Designing a minibinder against a bacterial DUF488 family protein

The target is a bacterial DUF488 family protein, or possibly one domain of it: MTDIRIKRIYEDAAESDGYRALVDRLWPRGISKDRAQLDEWAKDLSPSDEMRKEFGHDEDAWPHFQKAYRQHLTAKACQERMRELLEAAGDGALTLLFAAKNEERNNAIVLKDALEDMKSP

The starting binder has 81 residues: MDEIDREFAELMRLLEEARAEDRATGEATEDDRRDLEVFAEVASLRLAYLRDPAERRRYGPRARASVVGFFRMYLRRRRAR

Modelled complex:
Amino acid sequence: MTDIRIKRIYEDAAESDGYRALVDRLWPRGISKDRAQLDEWAKDLSPSDEMRKEFGHDEDAWPHFQKAYRQHLTAKACQERMRELLEAAGDGALTLLFAAKNEERNNAIVLKDALEDMKSP
Amino acid sequence: MDEIDREFAELMRLLEEARAEDRATGEATEDDRRDLEVFAEVASLRLAYLRDPAERRRYGPRARASVVGFFRMYLRRRRAR
């Protein structure tokens, strides 16, 4: 089973990260492509610009953001991409990289939960 | 030509084809054009990683999929928007 993790992209890359995928819609400020050491920019699995802006302007928007983003991820194209991420990581680690400072309320947390559900169908 | 060389060549062909399409149609936004270059750069760095054993050791074992295949999928999704 894939070991799904989240990690701020600003932390140093480690061999233990396994398959490294950036899940933000915008490229993080201050991170070069070389430093990022990405296996994949999974931009297509990130929240829409509308969801991102709505969440960023209203802290109380977290429950709504979770619901909207989970619904977005149910699209057939997103489901296929999520399966591809799990397959790429195999039985190793899949590390979802994100820029947000709030490590408990962010897009990577929501995507991780969705991927965990996919592992258990 | 080895497989990585063939993949680099195909990546560059797809990138130039996308650039030419953007110039011809005029439909791509500046963000679209910037994203194209970023996706290509990320793909290029992945291919370089796969070629260099020292880079493989530094990053450890990773599952691999066709880098060109992923770039093709990105282009397909880009056109569908």
């Amino acid at each position: 089973m894939t070991d799904i993790r989240i990690k701020r992209i600003y932390e140093d890359a480690a061999e233990s990260d396994g398959y490294r995928a950036l899940v933000d819609r915008l490229w993080p400020r201050g991170i070069s492509k070389d430093r990022a050491q990405l296996d994949e920019w999974a931009k297509d699995l990130s929240p829409s610009d509308e969801m991102r802006k709505e969440f960023g302007h209203d802290e109380d928007a977290w429950p709504h953001f979770q619901k909207a983003y989970r619904q977005h991820l149910t699209a057939k194209a997103c489901q296929e991409r999520m399966r591809e991420l799990l397959e790429a990581a195999g039985d190793g680690a899949l590390t979802l990289l994100f820029a947000a400072k709030n490590e408990e309320r962010n897009n990577a947390i929501v995507l991780k939960d969705a991927l965990e559900d996919m592992k258990s169908p | 030509m080895d497989e990585i060389d063939r993949e680099f060549a195909e990546l560059m062909r797809l990138l130039e084809e996308a650039r030419a399409e953007d110039r011809a149609t005029g439909e791509a936004t500046e963000d679209d054009r910037r994203d194209l270059e970023v996706f290509a750069e990320v793909a290029s760095l992945r291919l370089a990683y796969l070629r260099d054993p020292a880079e493989r050791r530094r990053y450890g074992p990773r599952a691999r999929a066709s880098v060109v295949g992923f770039f093709r999928m990105y282009l397909r999704r880009r056109r569908a928007r």

The site combines two target tryptophans, W27 and W41, with charged target residues such as K33, D34, D39 and K43. Helix 2 of the binder lies across this patch, while a binder loop reaches target Q37 and A88, and helix 4 meets target D44, R81 and E84. All structures and changes in binding described here are computed, not measured.

Each variant is built on the reference, the best design so far, and compared with it. The starting binder is the first reference.

1. D31→E/A63→V lengthens an acid on helix 2 and enlarges a loop residue. Binder D31 has no steady partner, and A63 rests against target A88. Is this a gain, a loss or neutral for binding? Result: a predicted gain, and the variant becomes the reference. E31 forms a salt bridge with target K43, binder D35 now also leans on that lysine, and V63 meets target Y19. The extra methylene of glutamate probably brings its charge within reach, although this pair alone cannot show which replacement helps.

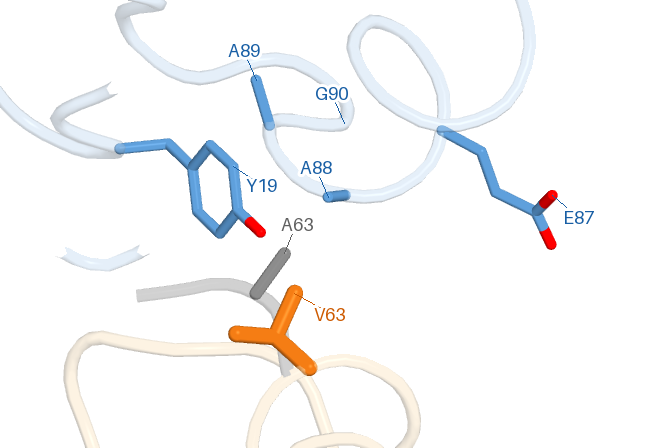
A63→V is shown with the old side chain in gray, the new one in orange, and target Y19, E87, A88, A89 and G90 in blue. Only one of the repeated predictions is pictured each time, with dashes for its possible hydrogen bonds; only those that persist from model to model count as bonds in the text.

2. F39→Q puts an amide on helix 2 in place of a ring that lies against target W41. What is your call: keep, cut or indifferent? Result: cut; predicted binding is far worse. Q39 still touches target W41 and hydrogen bonds to its backbone, and binder Y49 gains a hydrogen bond to the backbone of target D34. These bonds apparently cannot make up for the lost aromatic packing, perhaps because polar groups must shed water to form them.

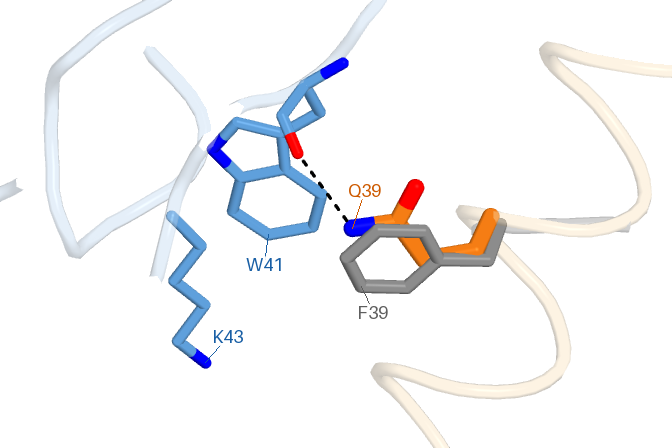
F39→Q is shown beside target W41 and K43.

3. In E41→D/R58→Y/F70→V, the old E41 on helix 2 touches target K33, R58 on helix 3 touches target E15, and F70 on helix 4 grazes target Y19, E40 and A88. Does the variant bind better? Result: no, it is predicted to bind much worse. It has no reliable placement on the target, so there are no new contacts to explain the loss or divide the blame.

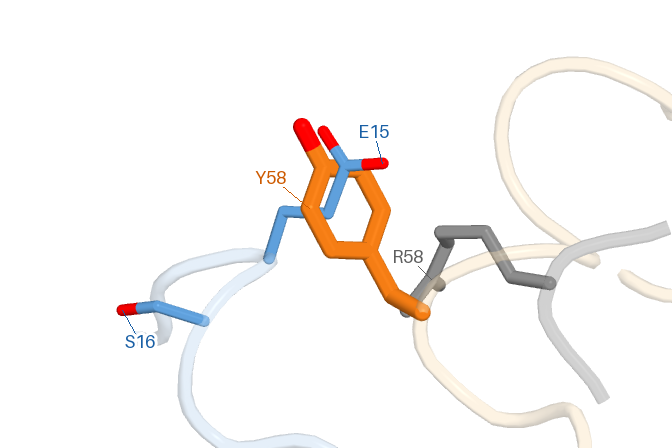
R58→Y is overlaid on the reference pose near target E15 and S16.

4. D35→L/E41→Q neutralizes two acids on helix 2. D35 forms a salt bridge with target K43, and E41 lies along target K33. Gain, loss or neutral? Result: a large loss in predicted binding. The binder's position becomes uncertain. Removing negative charge opposite two lysines is a plausible cause, though neither replacement is tested alone.

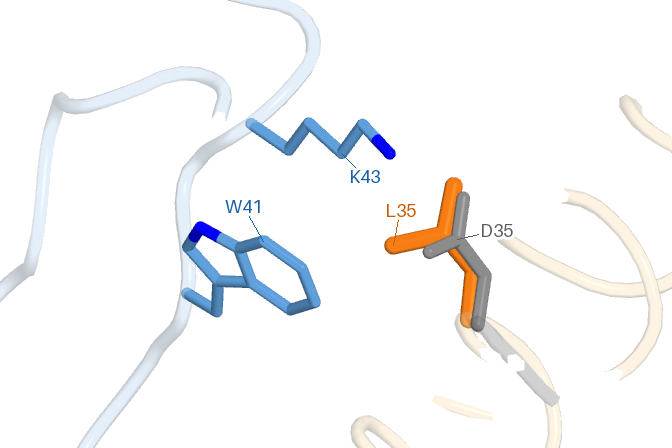
D35→L is overlaid on the reference pose beside target W41 and K43.

5. E41→A/L45→T shortens two helix 2 side chains that both touch target K33, with L45 also reaching target D34. Would you keep it, cut it or be indifferent? Result: cut it; modelled binding worsens sharply. No dependable bound arrangement emerges. Alanine and threonine may cover too little of the lysine's long hydrocarbon stem, and threonine is also less suited to a helix than leucine.

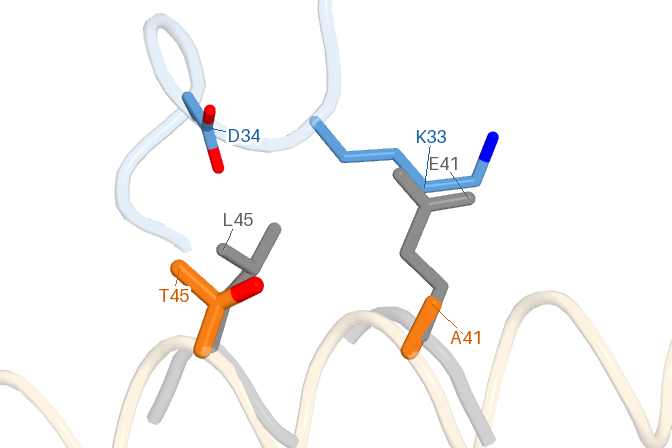
L45→T and E41→A are shown with target K33 and D34.

6. R46→Y/R58→K replaces two arginines. R46 on helix 2 holds target D39 through packing, a salt bridge and a hydrogen bond to its backbone, while R58 on helix 3 touches target E15. Does binding go up? Result: no, it is predicted to fall steeply, and the complex is poorly defined. Tyrosine cannot supply the charge that pairs with target D39, which may matter, but the shorter lysine at 58 could contribute too.

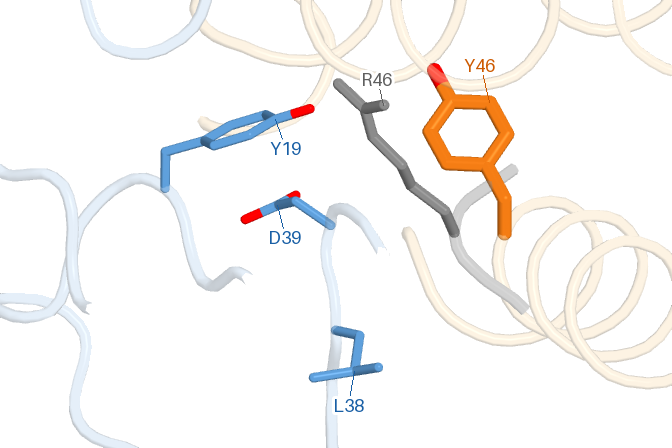
R46→Y is overlaid on the reference pose near target Y19, L38 and D39.

7. D35→E/L45→Y enlarges two helix 2 residues, the aspartate paired with target K43 and the leucine against target K33 and D34. How would you label it: gain, loss or neutral? Result: a large predicted loss. The variant finds no convincing seat on the target. Since charge is unchanged, the trouble may be the fit of one or both larger side chains.

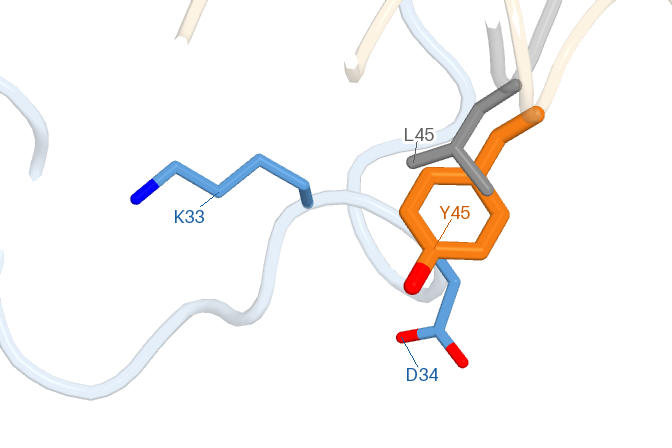
L45→Y is shown next to target K33 and D34.

8. R62→L puts a hydrophobic side chain in the loop, where arginine rests against target E87. Keep, cut or indifferent? Result: cut; computed binding is far worse. This single replacement leaves the binding geometry in doubt. A positive, water-compatible side chain probably suits this acidic edge of the site better than leucine does.

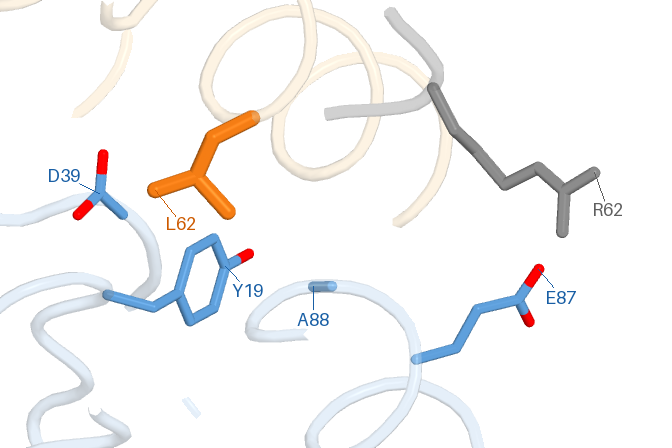
R62→L is overlaid on the reference pose with target Y19, D39, E87 and A88.

9. Y49→R/A65→L/M73→N changes helix 2, the loop and helix 4, respectively. None of the old residues has a steady target contact in the reference. Does this make a better binder? Result: yes, predicted binding rises greatly, and all three replacements pass into the new reference. R49 lies against target Q37 and hydrogen bonds to the backbones of target Q37 and L38, while L65 and N73 have no steady partners. The binder also shifts: R58 gains a salt bridge with target D39 and a hydrogen bond to the backbone of target G18, and Y59 meets target Y19. Arginine's ability to donate several hydrogen bonds is an attractive explanation, but the other replacements may help bring about the shift.

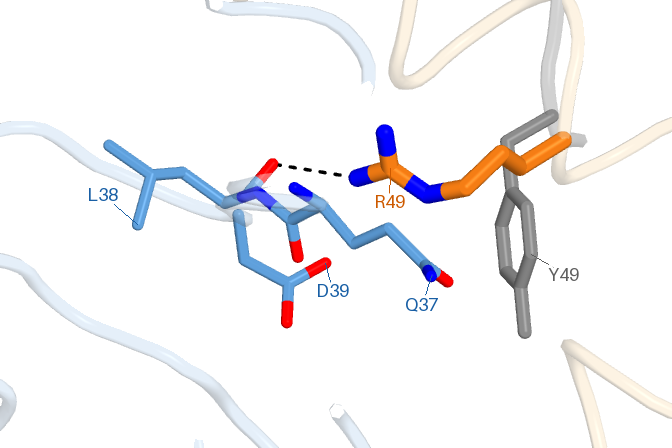
Y49→R is shown with target Q37, L38 and D39.

10. E41→F/R49→Y/Y59→K alters helix 2 and the loop. E41 touches target K33, and R49 bonds to the backbones of target Q37 and L38. Y59 nestles against target G18, Y19 and D39, hydrogen bonding to the last. Is it a gain, a loss or neutral? Result: a large loss in modelled binding, with no trustworthy placement. Three sets of contacts are disturbed at once, so any of them could be responsible.

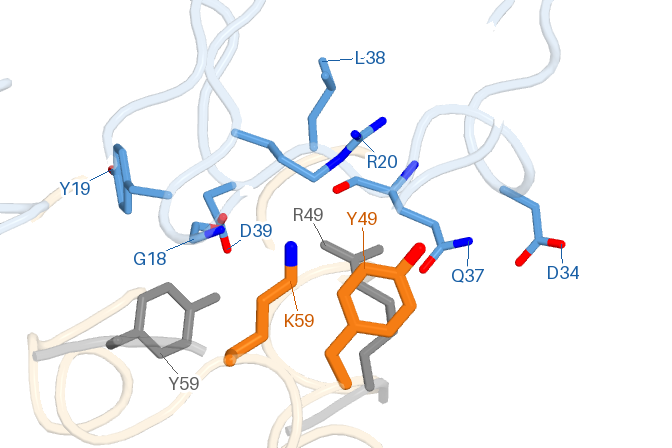
Y59→K and R49→Y are overlaid on the reference pose near target G18, Y19, Q37, L38 and D39.

11. V38→R brings a long, charged side chain to helix 2, where valine sits among target W27, K33 and W41. What is the call: keep, cut or indifferent? Result: cut; expected binding drops sharply. R38 still touches both tryptophans but loses target K33, which now forms a salt bridge with binder E41. This largely nonpolar spot beside a lysine probably accommodates the bulk and positive charge poorly.

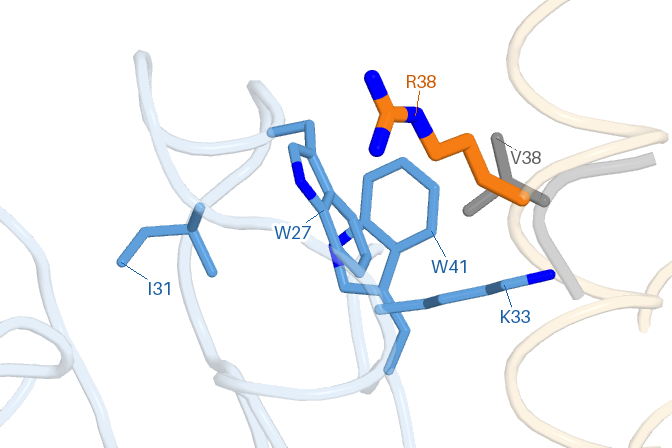
V38→R is shown among target W27, I31, K33 and W41.

12. E41→F/L45→I/R46→A reworks helix 2. E41 and L45 touch target K33, L45 also touches target D34, and R46 pairs with target D39. Does binding improve? Result: no, it is predicted to be far weaker, and the binder cannot be placed with confidence. Losing the arginine's salt bridge would fit variant 6, but the changes around target K33 are also suspects.

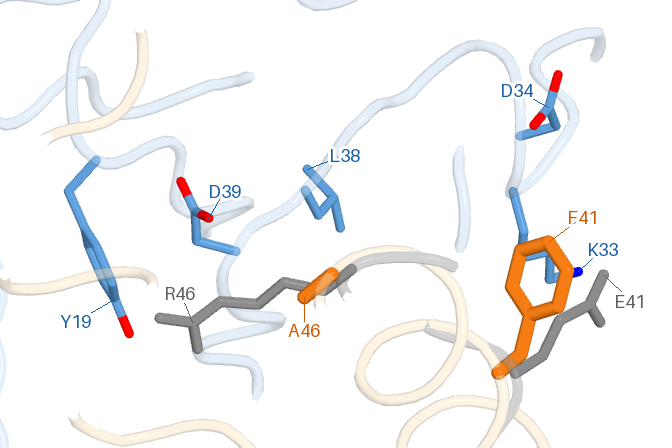
R46→A and E41→F are overlaid on the reference pose near target K33, D34, L38 and D39.

13. E31→D/E41→R shortens one helix 2 acid and reverses the charge of another. E31 now forms salt bridges with target R25 and K43, and E41 lies against target K33. Gain, loss or neutral? Result: a large computed loss. How the two proteins would meet is unclear. Aspartate may fall short of its partners, and arginine may repel target K33.

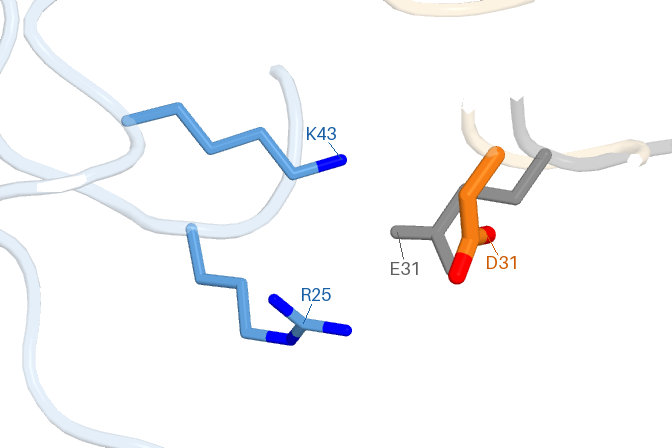
E31→D is overlaid on the reference pose beside target R25 and K43.

14. V63→A restores the starting residue in the loop, where valine only brushes target A88, A89 and G90. Would you keep it, cut it or be indifferent? Result: keep it; predicted binding improves, and this becomes the reference. A63 itself makes only glancing contact with target E87 through G90. Nearby, however, binder P61 now meets target D91, and binder R64 forms a backbone-to-backbone hydrogen bond with target A88. The smaller residue seems to let the loop settle. This suggests that D31→E drives the gain in variant 1, although the binder has shifted since then.

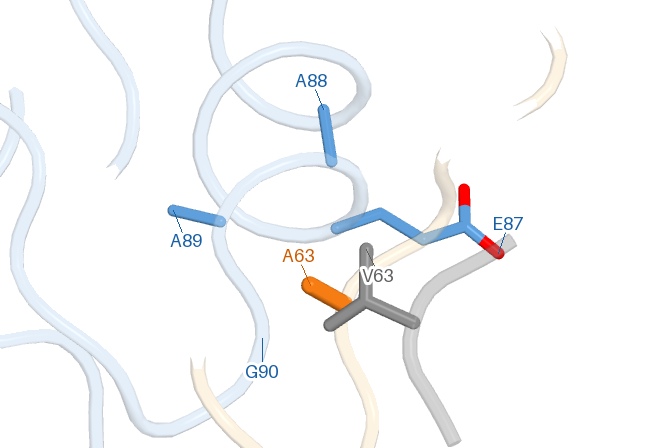
V63→A is shown with target E87, A88, A89 and G90.

15. R64→Y replaces a loop arginine that has a salt bridge with target E87 and a backbone hydrogen bond with target A88. Does the variant bind better? Result: no, predicted binding stays about the same, and the reference keeps R64. Y64 loses the salt bridge but preserves the hydrogen bond, which needs no particular side chain. The salt bridge seems to add little, as is common at protein surfaces.

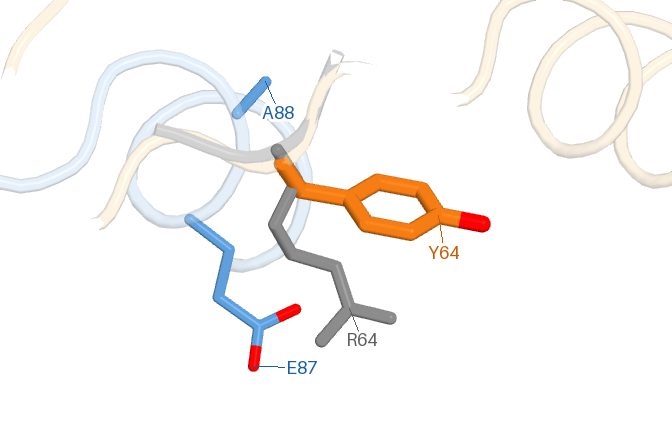
R64→Y is shown beside target E87 and A88.

16. E31→D/V38→I/R62→P spans helix 2 and the loop. E31 pairs with target R25 and K43, V38 fits against target W27, K33 and W41, and R62 now pairs with target D91. Which label fits: gain, loss or neutral? Result: a predicted loss. I38 keeps valine's partners, but D31 and P62 have no steady contacts. Also gone are binder R58's salt bridge with target D39, P61's contact with target D91 and R64's hydrogen bond with target A88. The shorter acid and the conformationally restricted proline look the likelier causes, though neither is isolated.

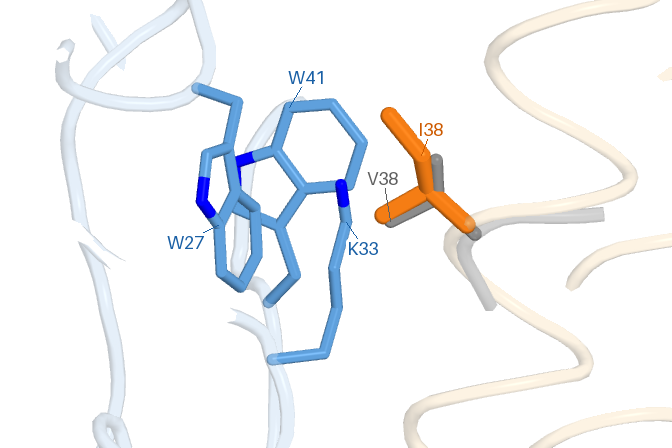
V38→I is shown among target W27, K33 and W41.

17. V42→W places the largest side chain on helix 2, where valine is tucked against target W27 and L38. Keep, cut or indifferent? Result: cut; modelled binding is far worse. No credible docked structure emerges. The indole ring probably needs more room than this position offers.

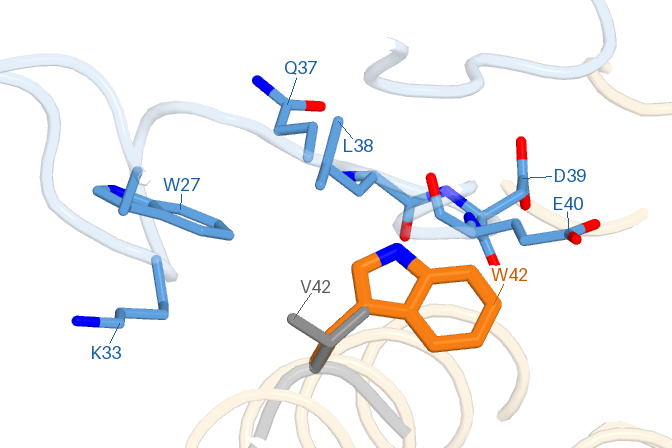
V42→W is overlaid on the reference pose near target W27, K33 and Q37 through E40.

18. V42→L adds just one carbon to the same valine beside target W27 and L38. Does that improve binding? Result: no, it is predicted to bind worse. L42 keeps target W27 but trades target L38 for K33 and W41. Elsewhere, binder D35, R58 and Y59 lose their packing against target W41, E15 and G18, respectively. Even modest extra bulk seems to nudge the binder out of place, consistent with the larger loss for tryptophan.

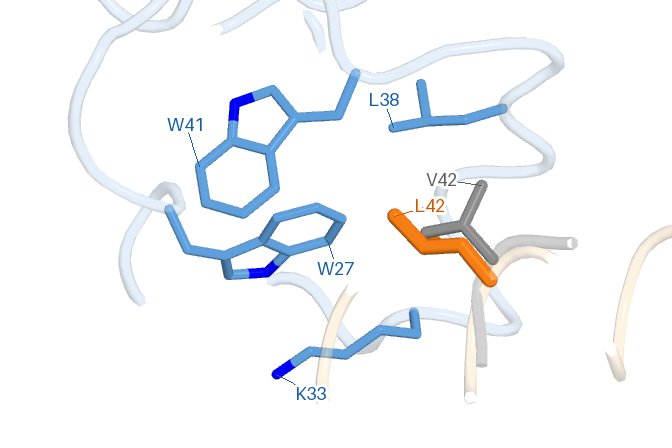
V42→L is shown with target W27, K33, L38 and W41.

The best design overall is variant 14, which is predicted to bind far better than the start and has a confidently modelled interface. It carries D31→E/Y49→R/A65→L/M73→N, with position 63 back at alanine.

Its sequence is: MDEIDREFAELMRLLEEARAEDRATGEATEEDRRDLEVFAEVASLRLARLRDPAERRRYGPRARLSVVGFFRNYLRRRRAR

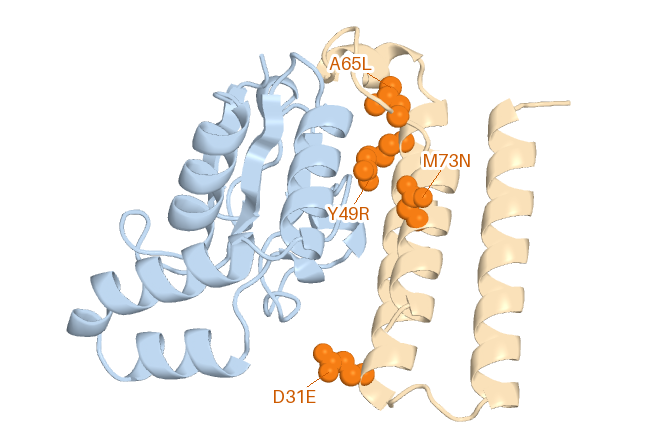
The whole final complex shows the target in pale blue and the binder in pale orange, with side chains that differ from the start as orange spheres.

What does this target want from a binder? The predictions favor a helix with a closely fitted nonpolar center: compact side chains at binder positions 38 and 42 against target W27, and an aromatic ring at 39 against target W41. Single replacements argue against arginine at 38, glutamine at 39 and extra bulk at 42.

Around that center, they favor complementary charges with enough reach. Binder E31 pairs with target R25 and K43, D35 with target K43, and R46 and R58 with target D39. Binder R49 hydrogen bonds to the target backbone at L38, E41 and L45 cover target K33, and Y59 lies against target G18, Y19 and D39. Support for these positions comes from combined replacements, so their individual worth is less certain, but every variant that shortens E31 or replaces D35, E41, L45 or R46 fares worse.

In the loop, the predictions favor arginine over leucine at 62, near target E87 and D91, and alanine over valine at 63. Position 64, which holds target A88 through its backbone, accepts either arginine or tyrosine.